# Remodelling a nanobody against an Adhaeribacter peptidyl-prolyl cis-trans isomerase

The target is a peptidyl-prolyl cis-trans isomerase from Adhaeribacter.

Target sequence, numbered from 1: MLPLKNNLFKVLFSLFLLFGFASCQEEYVDPFDPVKQAADDDALIQEYIARDATIKDYTKTASGLYYIKRQAGTDPQIQSGNTVKAHYIGRFLNGQKFDSSYDKNSPMLVTVDKTGVIKGWTEGLKMMQKGEKATLYIPSALAYGRIGSSNIPPNTVLVFDLEILSVTQ

Starting nanobody, also numbered straight through from 1 rather than by an antibody scheme: QVQLVETGGGLVQAGGSLRLSCATSGFTVSYNTVGWYRQAPGKERELVASISRDGRTDYADSVKGRFTISRDNAKNTISLEMNSLKPDDTAVYYCNIVPSGVAGIFNWGQGTQVTVSS

A model of the two together, with the target as the first chain:
């Protein structure tokens, strides 16, 4: 079976055309259920955190972001408008790496709330300090959502290890 | 809460021109590489033009010399001038960030339809 959501919509739309093409306009209906997706993502994150013996404590935010401090930082606390230089490793829940700034020897520069990054990064960075290392478990709604990206499938939870090298402004 | 609103599409004859515009909020255009994508029926969305943070532009081979991307940093908008349009350019056009790292956003607007008749 083709995994394309657009093909399913086209099939449903075609069936409607059989019964009333000339007399009706049919509104597109997306079968995506964001409440169910958020619950499924959260259940997966909790399952994987429970399996990881290195995680003793974590914070789950109201948005569904999971934040695990790995190494404490110092002042300053990251705020909107600050430019953060960070190393990162991005992984899927199964541990497979999809990108790493270490592999490229090129830390990322993010100006919080100005550089377009996924919501999970914006929220997570504001919880962190200069010099901190943390792991973020990011539900798909705070990442690439139902669309995904070139290397990230739709509705996918992401795991990021972050190391904050500097905070300016 | 990134928002992207594409306008300027329409029906045009082959050889004609259109200018697309993209109003953005939730990020600052000048802090990002940004671009225009298009999606024809039954095809995957493809990047056709981009403008980097430092102003360098890049184009897909199929549109090079015919399309020109620009931005207005003060208005936080992105534009696409499309000249010498061909039927193969028929698609829904979307603006977005072109991520330079894995954390870049892909929040899509509704797009604007461009239809080029022969």
């Amino acid at each position: 079976m083709l995994p394309l959501k657009n093909n399913l919509f086209k099939v449903l739309f075609s069936l409607f055309l059989l019964f009333g093409f000339a007399s009706c306009q049919e509104e597109y209906v997306d079968p995506f259920d964001p409440v169910k997706q958020a619950a499924d993502d959260d259940a997966l994150i909790q399952e994987y955190i429970a399996r990881d013996a290195t995680i003793k404590d974590y914070t789950k935010t109201a948005s569904g972001l999971y934040y695990i401090k790995r190494q404490a930082g110092t002042d300053p606390q990251i705020q909107s408008g600050n430019t953060v230089k960070a190393h990162y490793i991005g992984r899927f829940l199964n541990g497979q790496k999809f990108d790493s700034s270490y592999d490229k020897n090129s830390p990322m520069l993010v100006t919080v709330d100005k550089t377009g990054v996924i919501k999970g990064w914006t929220e997570g960075l504001k919880m962190m300090q200069k010099g901190e290392k943390a792991t973020l478990y990011i539900p798909s709604a705070l990442a690439y959502g139902r669309i995904g990206s070139s290397n990230i499938p739709p509705n996918t939870v992401l795991v990021f290890d972050l190391e904050i090298l500097s905070v300016t402004q | 809460q990134v928002q992207l609103v594409e306008t300027g599409g329409g029906l045009v004859q082959a050889g004609g021109s259109l200018r697309l515009s993209c109003a953005t909020s939730g990020f600052t255009v000048s802090y990002n590489t940004v671009g225009w994508y298009r999606q024809a029926p039954g095809k995957e969305r493809e990047l056709v033009a981009s403008i980097s943070r430092d102003g360098r532009t890049d184009y897909a081979d199929s549109v090079k010399g015919r399309f020109t991307i620009s931005r207005d940093n003060a208005k936080n908008t992105i534009s696409l001038e499309m000249n010498s349009l061909k039927p193969d350019d028929t698609a829904v056009y979307y603006c977005n960030i072109v991520p330079s790292g894995v954390a870049g956003i892909f929040n899509w607007g509704q797009g604007t339809q461009v239809t080029v008749s022969s």

Nothing here was tested at the bench: the structures, and every effect on binding, are a model's predictions.

## 1. Phe27→Trp/Tyr31→Leu

The first variant changed two CDR1 residues of the starting nanobody, Phe27→Trp and Tyr31→Leu. Predicted binding was reduced, so the starting nanobody remained the parent sequence. In the parent, Tyr31 packed against the target's Thr111 and Lys114, while Phe27 only grazed Asp113, Lys114 and Gly116. The variant's own placement was too uncertain to read new contacts from. Leucine is greasy but has no aromatic ring, which may have weakened the packing at position 31, though the tryptophan could equally have contributed.

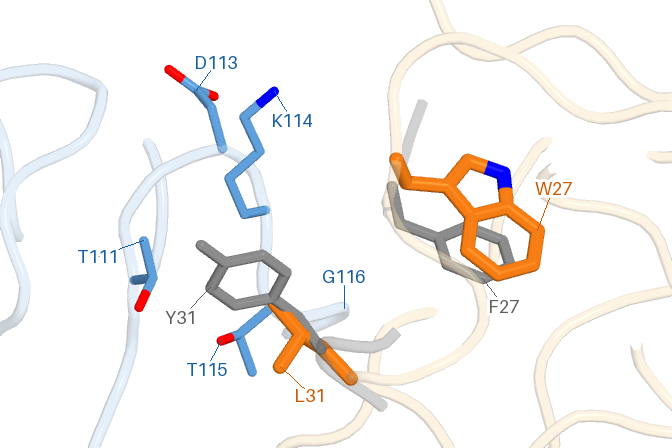
Close-up of Phe27→Trp and Tyr31→Leu in the nanobody, with the old side chains gray, the new ones orange and target residues, including Thr111, Lys114 and Gly116, blue. Here and below, any dashes link polar atoms that lie close in one sampled model; the description keeps to bonds found in a majority of the models.

## 2. Tyr31→Gln/Gly104→Ser

This variant paired Tyr31→Gln in CDR1 with Gly104→Ser in CDR3. Predicted affinity was lower than for the parent sequence, which was kept. Tyr31 had been packing on the target's Thr111 and Lys114, and Gly104 ran lightly past Gly116, Val117, Ile118 and Tyr144. The model gave no dependable position for either replacement. Glutamine is polar and lacks tyrosine's ring, a plausible reason for the decrease, but the serine was introduced alongside it and the two effects cannot be separated.

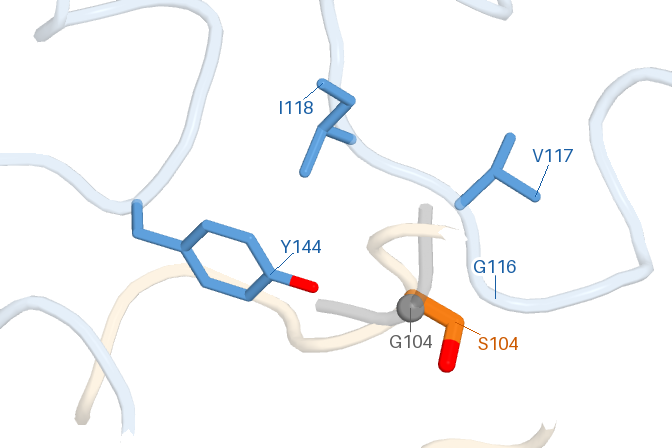
Close-up of Gly104→Ser in the nanobody, beside target residues Gly116, Val117, Ile118 and Tyr144.

## 3. Ala103→Val

A single CDR3 mutation came next: Ala103→Val. Predicted binding was essentially unchanged, and the parent sequence stayed as it was. Ala103 had made a hydrogen bond to the target's Tyr144 through its backbone. With valine that bond was gone, and the larger side chain packed on Met108 instead. A new nonpolar contact may simply have offset the lost hydrogen bond.

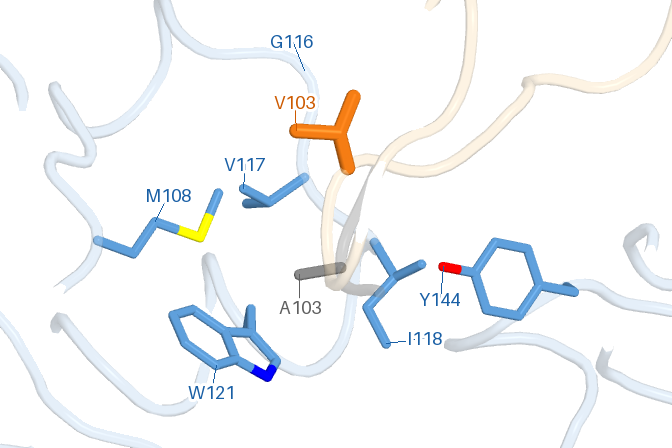
Close-up of Ala103→Val in the nanobody, with target residues Met108, Trp121 and Tyr144 among those drawn.

## 4. Ser100→Asn/Ala103→Pro

Here two CDR3 positions changed together, Ser100→Asn and Ala103→Pro. Predicted affinity increased, and both mutations were carried forward into a new parent sequence. Ser100 had no lasting contact with the target; Asn100 came lightly against Tyr88, Lys104 and Met108. The difference at position 103 was greater. Alanine's backbone hydrogen bond to Tyr144 was replaced by a backbone-to-backbone bond with Ile118, and the proline packed on Tyr88, Met108 and Trp121.

Nearby, the binder's Val102 exchanged packing on Tyr88 for packing on Tyr144, and its Trp108 lost Ile147. Proline's nonpolar ring probably suits this largely aromatic and hydrophobic surface, but the pair was never split, so asparagine may share the credit.

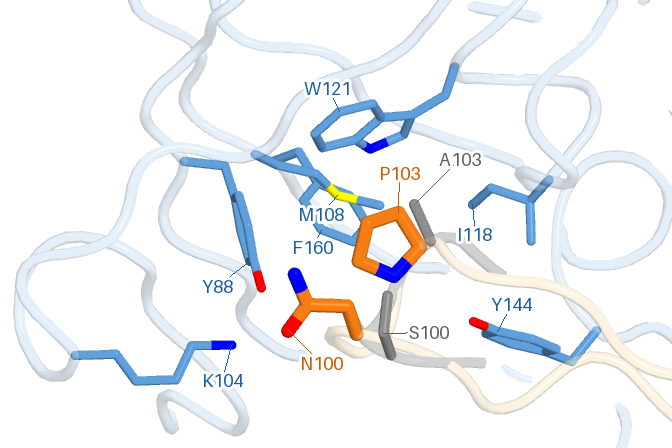
Close-up of Ser100→Asn and Ala103→Pro in the nanobody, surrounded by target residues including Tyr88, Met108, Ile118 and Trp121.

## 5. Tyr31→Ala

The next variant returned to CDR1 with Tyr31→Ala alone. This mutation was predicted to destabilize the complex strongly, and the parent sequence kept its tyrosine. Tyr31 packed on the target's Thr111 and Lys114; alanine is too small to cover the same area, and the model no longer placed the variant with confidence. Because nothing else changed, the large predicted loss belongs to this position. It also fits the earlier decreases with leucine and glutamine, neither of which has an aromatic ring.

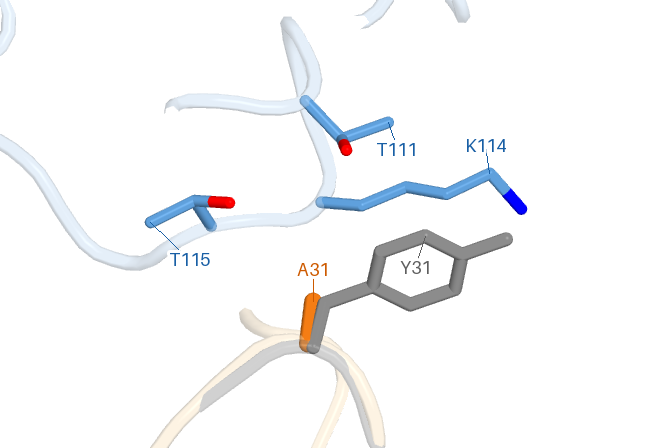
Close-up of Tyr31→Ala, with the variant laid onto the earlier design's pose near target residues Thr111, Lys114 and Thr115.

## 6. Gly104→Ile

Gly104→Ile placed a bulky, branched side chain near the tip of CDR3. Predicted binding was greatly reduced, and glycine was retained in the parent sequence. In that parent, Gly104 made a backbone hydrogen bond to the target's Tyr144. No trustworthy arrangement emerged for isoleucine, so the fate of that bond is unknown. The likeliest explanation is size: glycine has no side chain, and isoleucine may not have fitted in the space available.

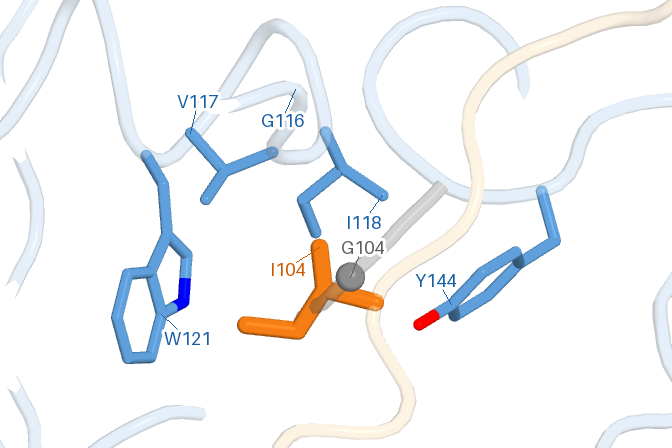
Close-up of Gly104→Ile in the nanobody, near target residues Val117, Ile118, Trp121 and Tyr144.

## 7. Asp58→Asn/Gly101→Tyr

This variant combined Asp58→Asn in CDR2 with Gly101→Tyr in CDR3. The modelled interface deteriorated, and neither mutation was kept. Asp58 had no steady contact with the target, while Gly101 lay lightly against Tyr88, Asp99 and Lys104. Neither new residue could be positioned reliably. The contacts therefore do not explain the result, and they do not show whether the loss of a negative charge at 58 or the added bulk at 101 was responsible.

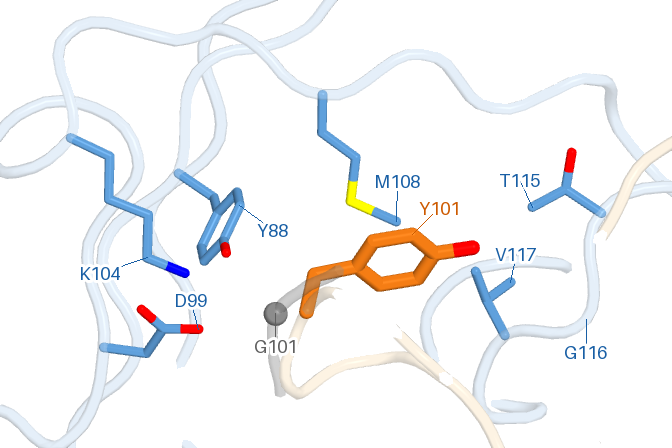
Close-up of Gly101→Tyr in the nanobody, with target residues Tyr88, Asp99, Lys104 and Met108 among those drawn.

## 8. Arg53→His

In CDR2, Arg53→His was tried by itself. Predicted affinity was about the same, and the parent sequence kept arginine. Arg53 formed a hydrogen bond to the target's Thr111, whereas His53 held no lasting contact. Losing this bond cost little in the prediction, which suggests that it contributed only modestly in this background.

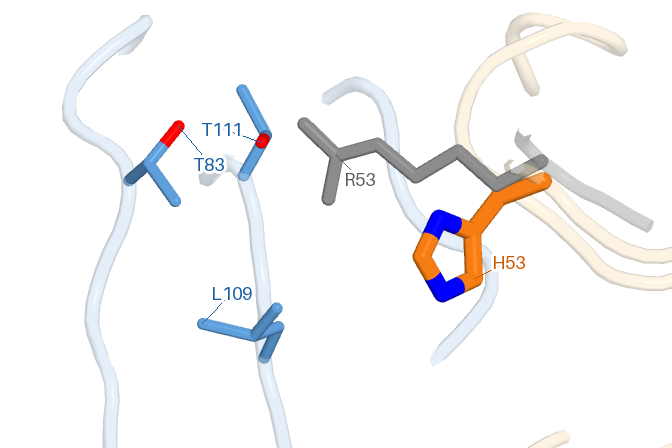
Close-up of Arg53→His in the nanobody, near target residues Thr83, Leu109 and Thr111.

## 9. Gly101→Tyr/Val102→Gly

Two neighbouring CDR3 residues were changed, Gly101→Tyr and Val102→Gly. Predicted binding was reduced, and the parent sequence was again left alone. Tyr101 packed on the target's Met108, in place of glycine's slight contacts with Tyr88, Asp99 and Lys104. Val102 had packed on Phe98, Asp99, Tyr144 and Ile152. Gly102 lost all of that packing, although its backbone still bonded to Asp99 and Tyr144 and added Tyr88. The missing nonpolar side chain at 102 is a reasonable suspect, but the tyrosine cannot be ruled out.

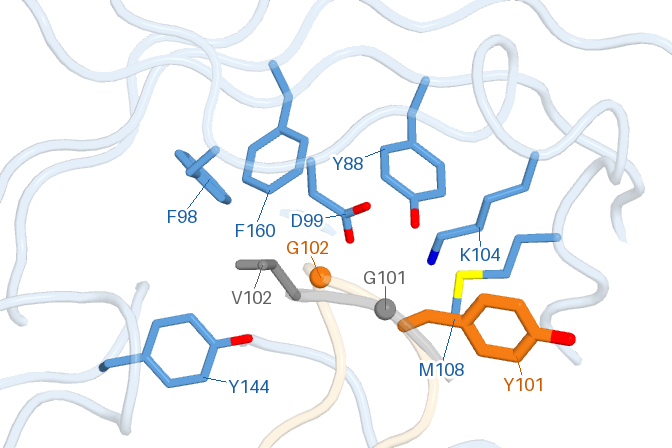
Close-up of Gly101→Tyr and Val102→Gly in the nanobody, with target residues Phe98, Asp99, Met108 and Tyr144 among those drawn.

## 10. Gly101→Tyr/Gly104→Gln

Gly101→Tyr appeared once more, this time with Gly104→Gln. Predicted binding was improved, and both mutations joined the parent sequence. Tyr101 now packed on the target's Tyr88, Lys104, Pro107 and Met108, and made hydrogen bonds to the Ser106 side chain and to the backbone of Ser106 and Pro107. Gln104 packed on Met108 while keeping the backbone hydrogen bond to Tyr144. Val102 gave up its packing on Tyr144.

Tyrosine can both stack and hydrogen-bond, which probably suits this mixed patch. Still, it had accompanied two predicted losses with other partners, so the gain can be assigned only to the pair.

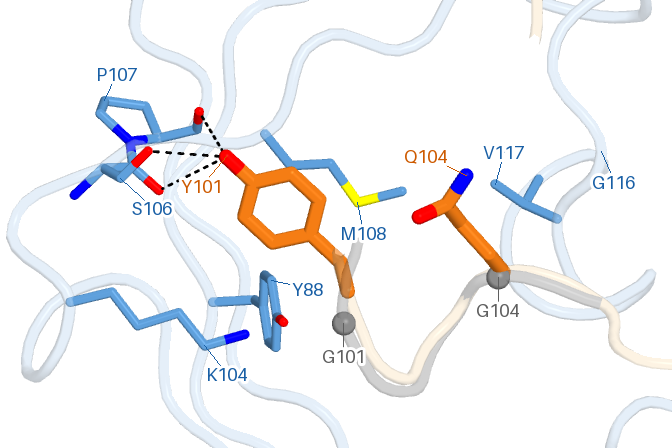
Close-up of Gly101→Tyr and Gly104→Gln in the nanobody, with target residues Tyr88, Ser106, Pro107 and Met108 among those drawn.

## 11. Thr28→Asp

The CDR1 mutation Thr28→Asp was made alone. It was predicted to stabilize the complex, and Asp28 entered the parent sequence. Both residues showed the same contacts: a backbone-to-backbone hydrogen bond with the target's Lys114, and packing on that lysine. What differed was charge. A negative aspartate beside a positive lysine probably adds a favourable attraction that threonine cannot offer.

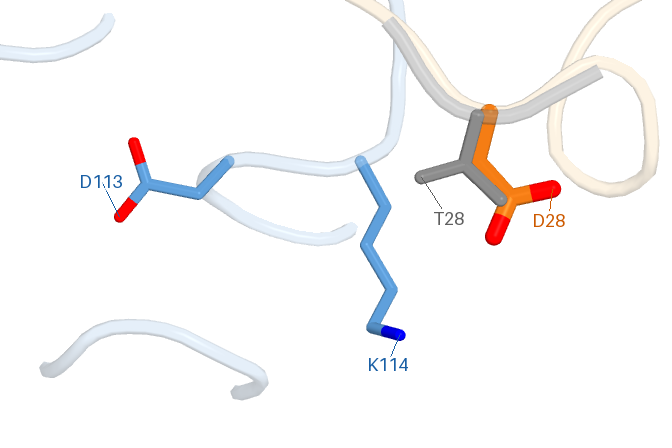
Close-up of Thr28→Asp in the nanobody, beside target residues Asp113 and Lys114.

## 12. Asp28→Gln

The same position was then altered again, Asp28→Gln. Predicted affinity decreased, so the parent sequence kept aspartate. Gln28 preserved both the backbone bond to Lys114 and the packing on it, but it is neutral, which agrees with a role for charge here. Two contacts elsewhere also disappeared: the Tyr31 backbone hydrogen bond to Thr115 and the Arg53 hydrogen bond to Thr111. These may have added to the loss.

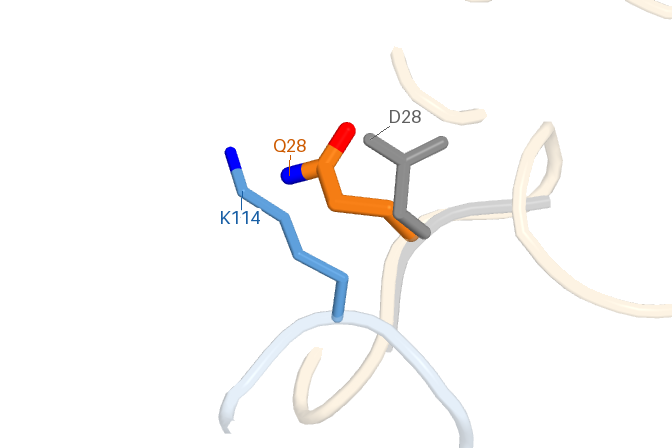
Close-up of Asp28→Gln in the nanobody, beside the target's Lys114.

## 13. Arg53→Trp/Phe106→Leu

This variant joined Arg53→Trp in CDR2 to Phe106→Leu in CDR3. Predicted affinity was far lower, and neither mutation was adopted. Arg53 lost its hydrogen bond to the target's Thr111, and Trp53 found no stable contact in return. Phe106 had only brushed Ser149, and Leu106 did not hold even that. Histidine at 53 had lost the same hydrogen bond with little predicted effect, so the missing contacts alone do not account for so large a drop. Tryptophan's bulk may be to blame, but the pair leaves this open.

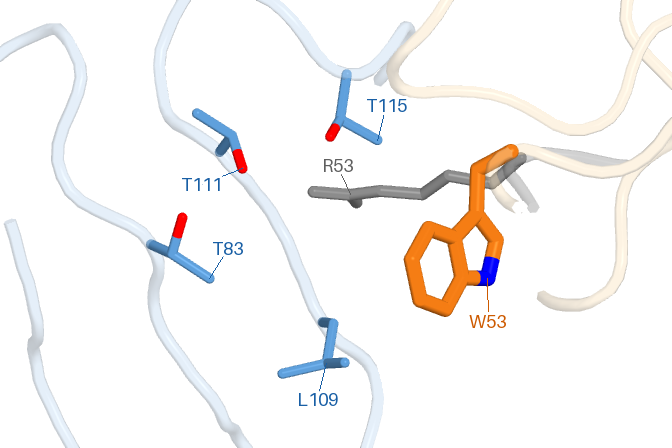
Close-up of Arg53→Trp in the nanobody, near target residues Thr83, Leu109, Thr111 and Thr115.

## 14. Phe106→Gln

Position 106 was next examined on its own, with Phe106→Gln. Predicted binding was unchanged to any meaningful degree, and phenylalanine stayed in the parent sequence. The faint contact with the target's Ser149 vanished, while Val102 gained packing on Asn151. A large aromatic residue seems unnecessary at 106, presumably because it sits at the margin of the interface.

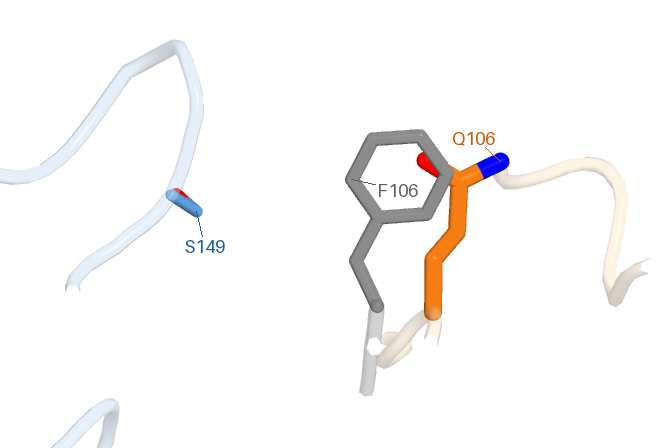
Close-up of Phe106→Gln in the nanobody, near the target's Ser149.

## 15. Ser30→Glu

The last variant carried one CDR1 mutation, Ser30→Glu. Predicted affinity was higher, and Glu30 was taken into the parent sequence. Neither serine nor glutamate made a steady contact with the target, so the contacts do not explain the gain. The added negative charge might act at longer range, but that is only a possibility.

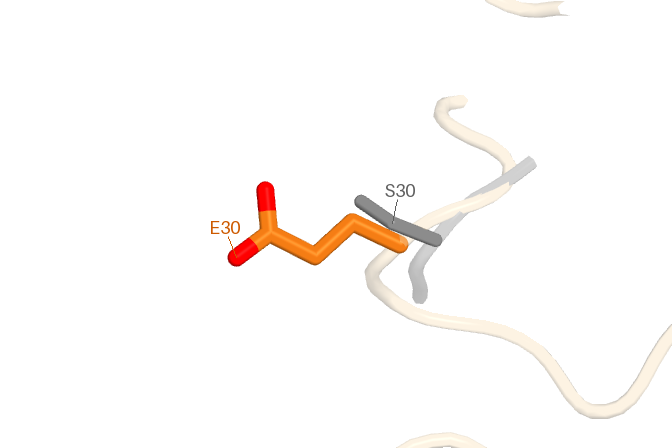
Close-up of Ser30→Glu in the nanobody, where no target residue lies close enough to be drawn.

## The overall best design

This last variant was the overall best, with predicted affinity far higher than that of the starting nanobody. It carries Thr28→Asp, Ser30→Glu, Ser100→Asn, Gly101→Tyr, Ala103→Pro and Gly104→Gln.

Final sequence: QVQLVETGGGLVQAGGSLRLSCATSGFDVEYNTVGWYRQAPGKERELVASISRDGRTDYADSVKGRFTISRDNAKNTISLEMNSLKPDDTAVYYCNIVPNYVPQIFNWGQGTQVTVSS

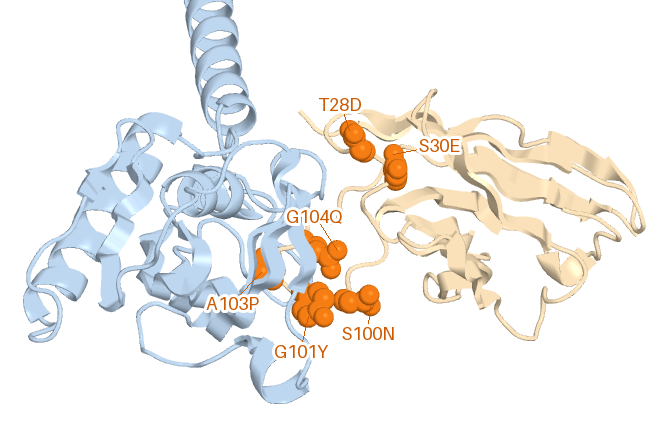
The whole final complex, with the target pale blue, the nanobody pale orange and the side chains that differ from the start shown as orange spheres.

## What this target wants from a binder

The predictions favor two anchoring regions. In CDR1, position 31 wants tyrosine against the target's Thr111 and Lys114; alanine alone was heavily penalized. Position 28 favors a negative charge beside Lys114, as aspartate outperformed both threonine and glutamine in the model. Glutamate at 30 is also favored, for reasons the contacts leave unclear. Asn32, whose side chain bonds to the backbone of Lys114 and Gly116, was never varied.

CDR3 carries the other region. Position 103 favors compact, nonpolar proline among Tyr88, Met108 and Trp121, with the caveat that it arrived with Asn100. Tyrosine at 101 and glutamine at 104 are favored as a pair; tyrosine with other partners did not help. At 104, isoleucine is best avoided. A nonpolar valine at 102 looks worth keeping, though its replacement was tested only alongside another mutation.

Positions 53 and 106 appear more tolerant: histidine and glutamine, respectively, changed little. The combination of tryptophan at 53 with leucine at 106 is one to avoid.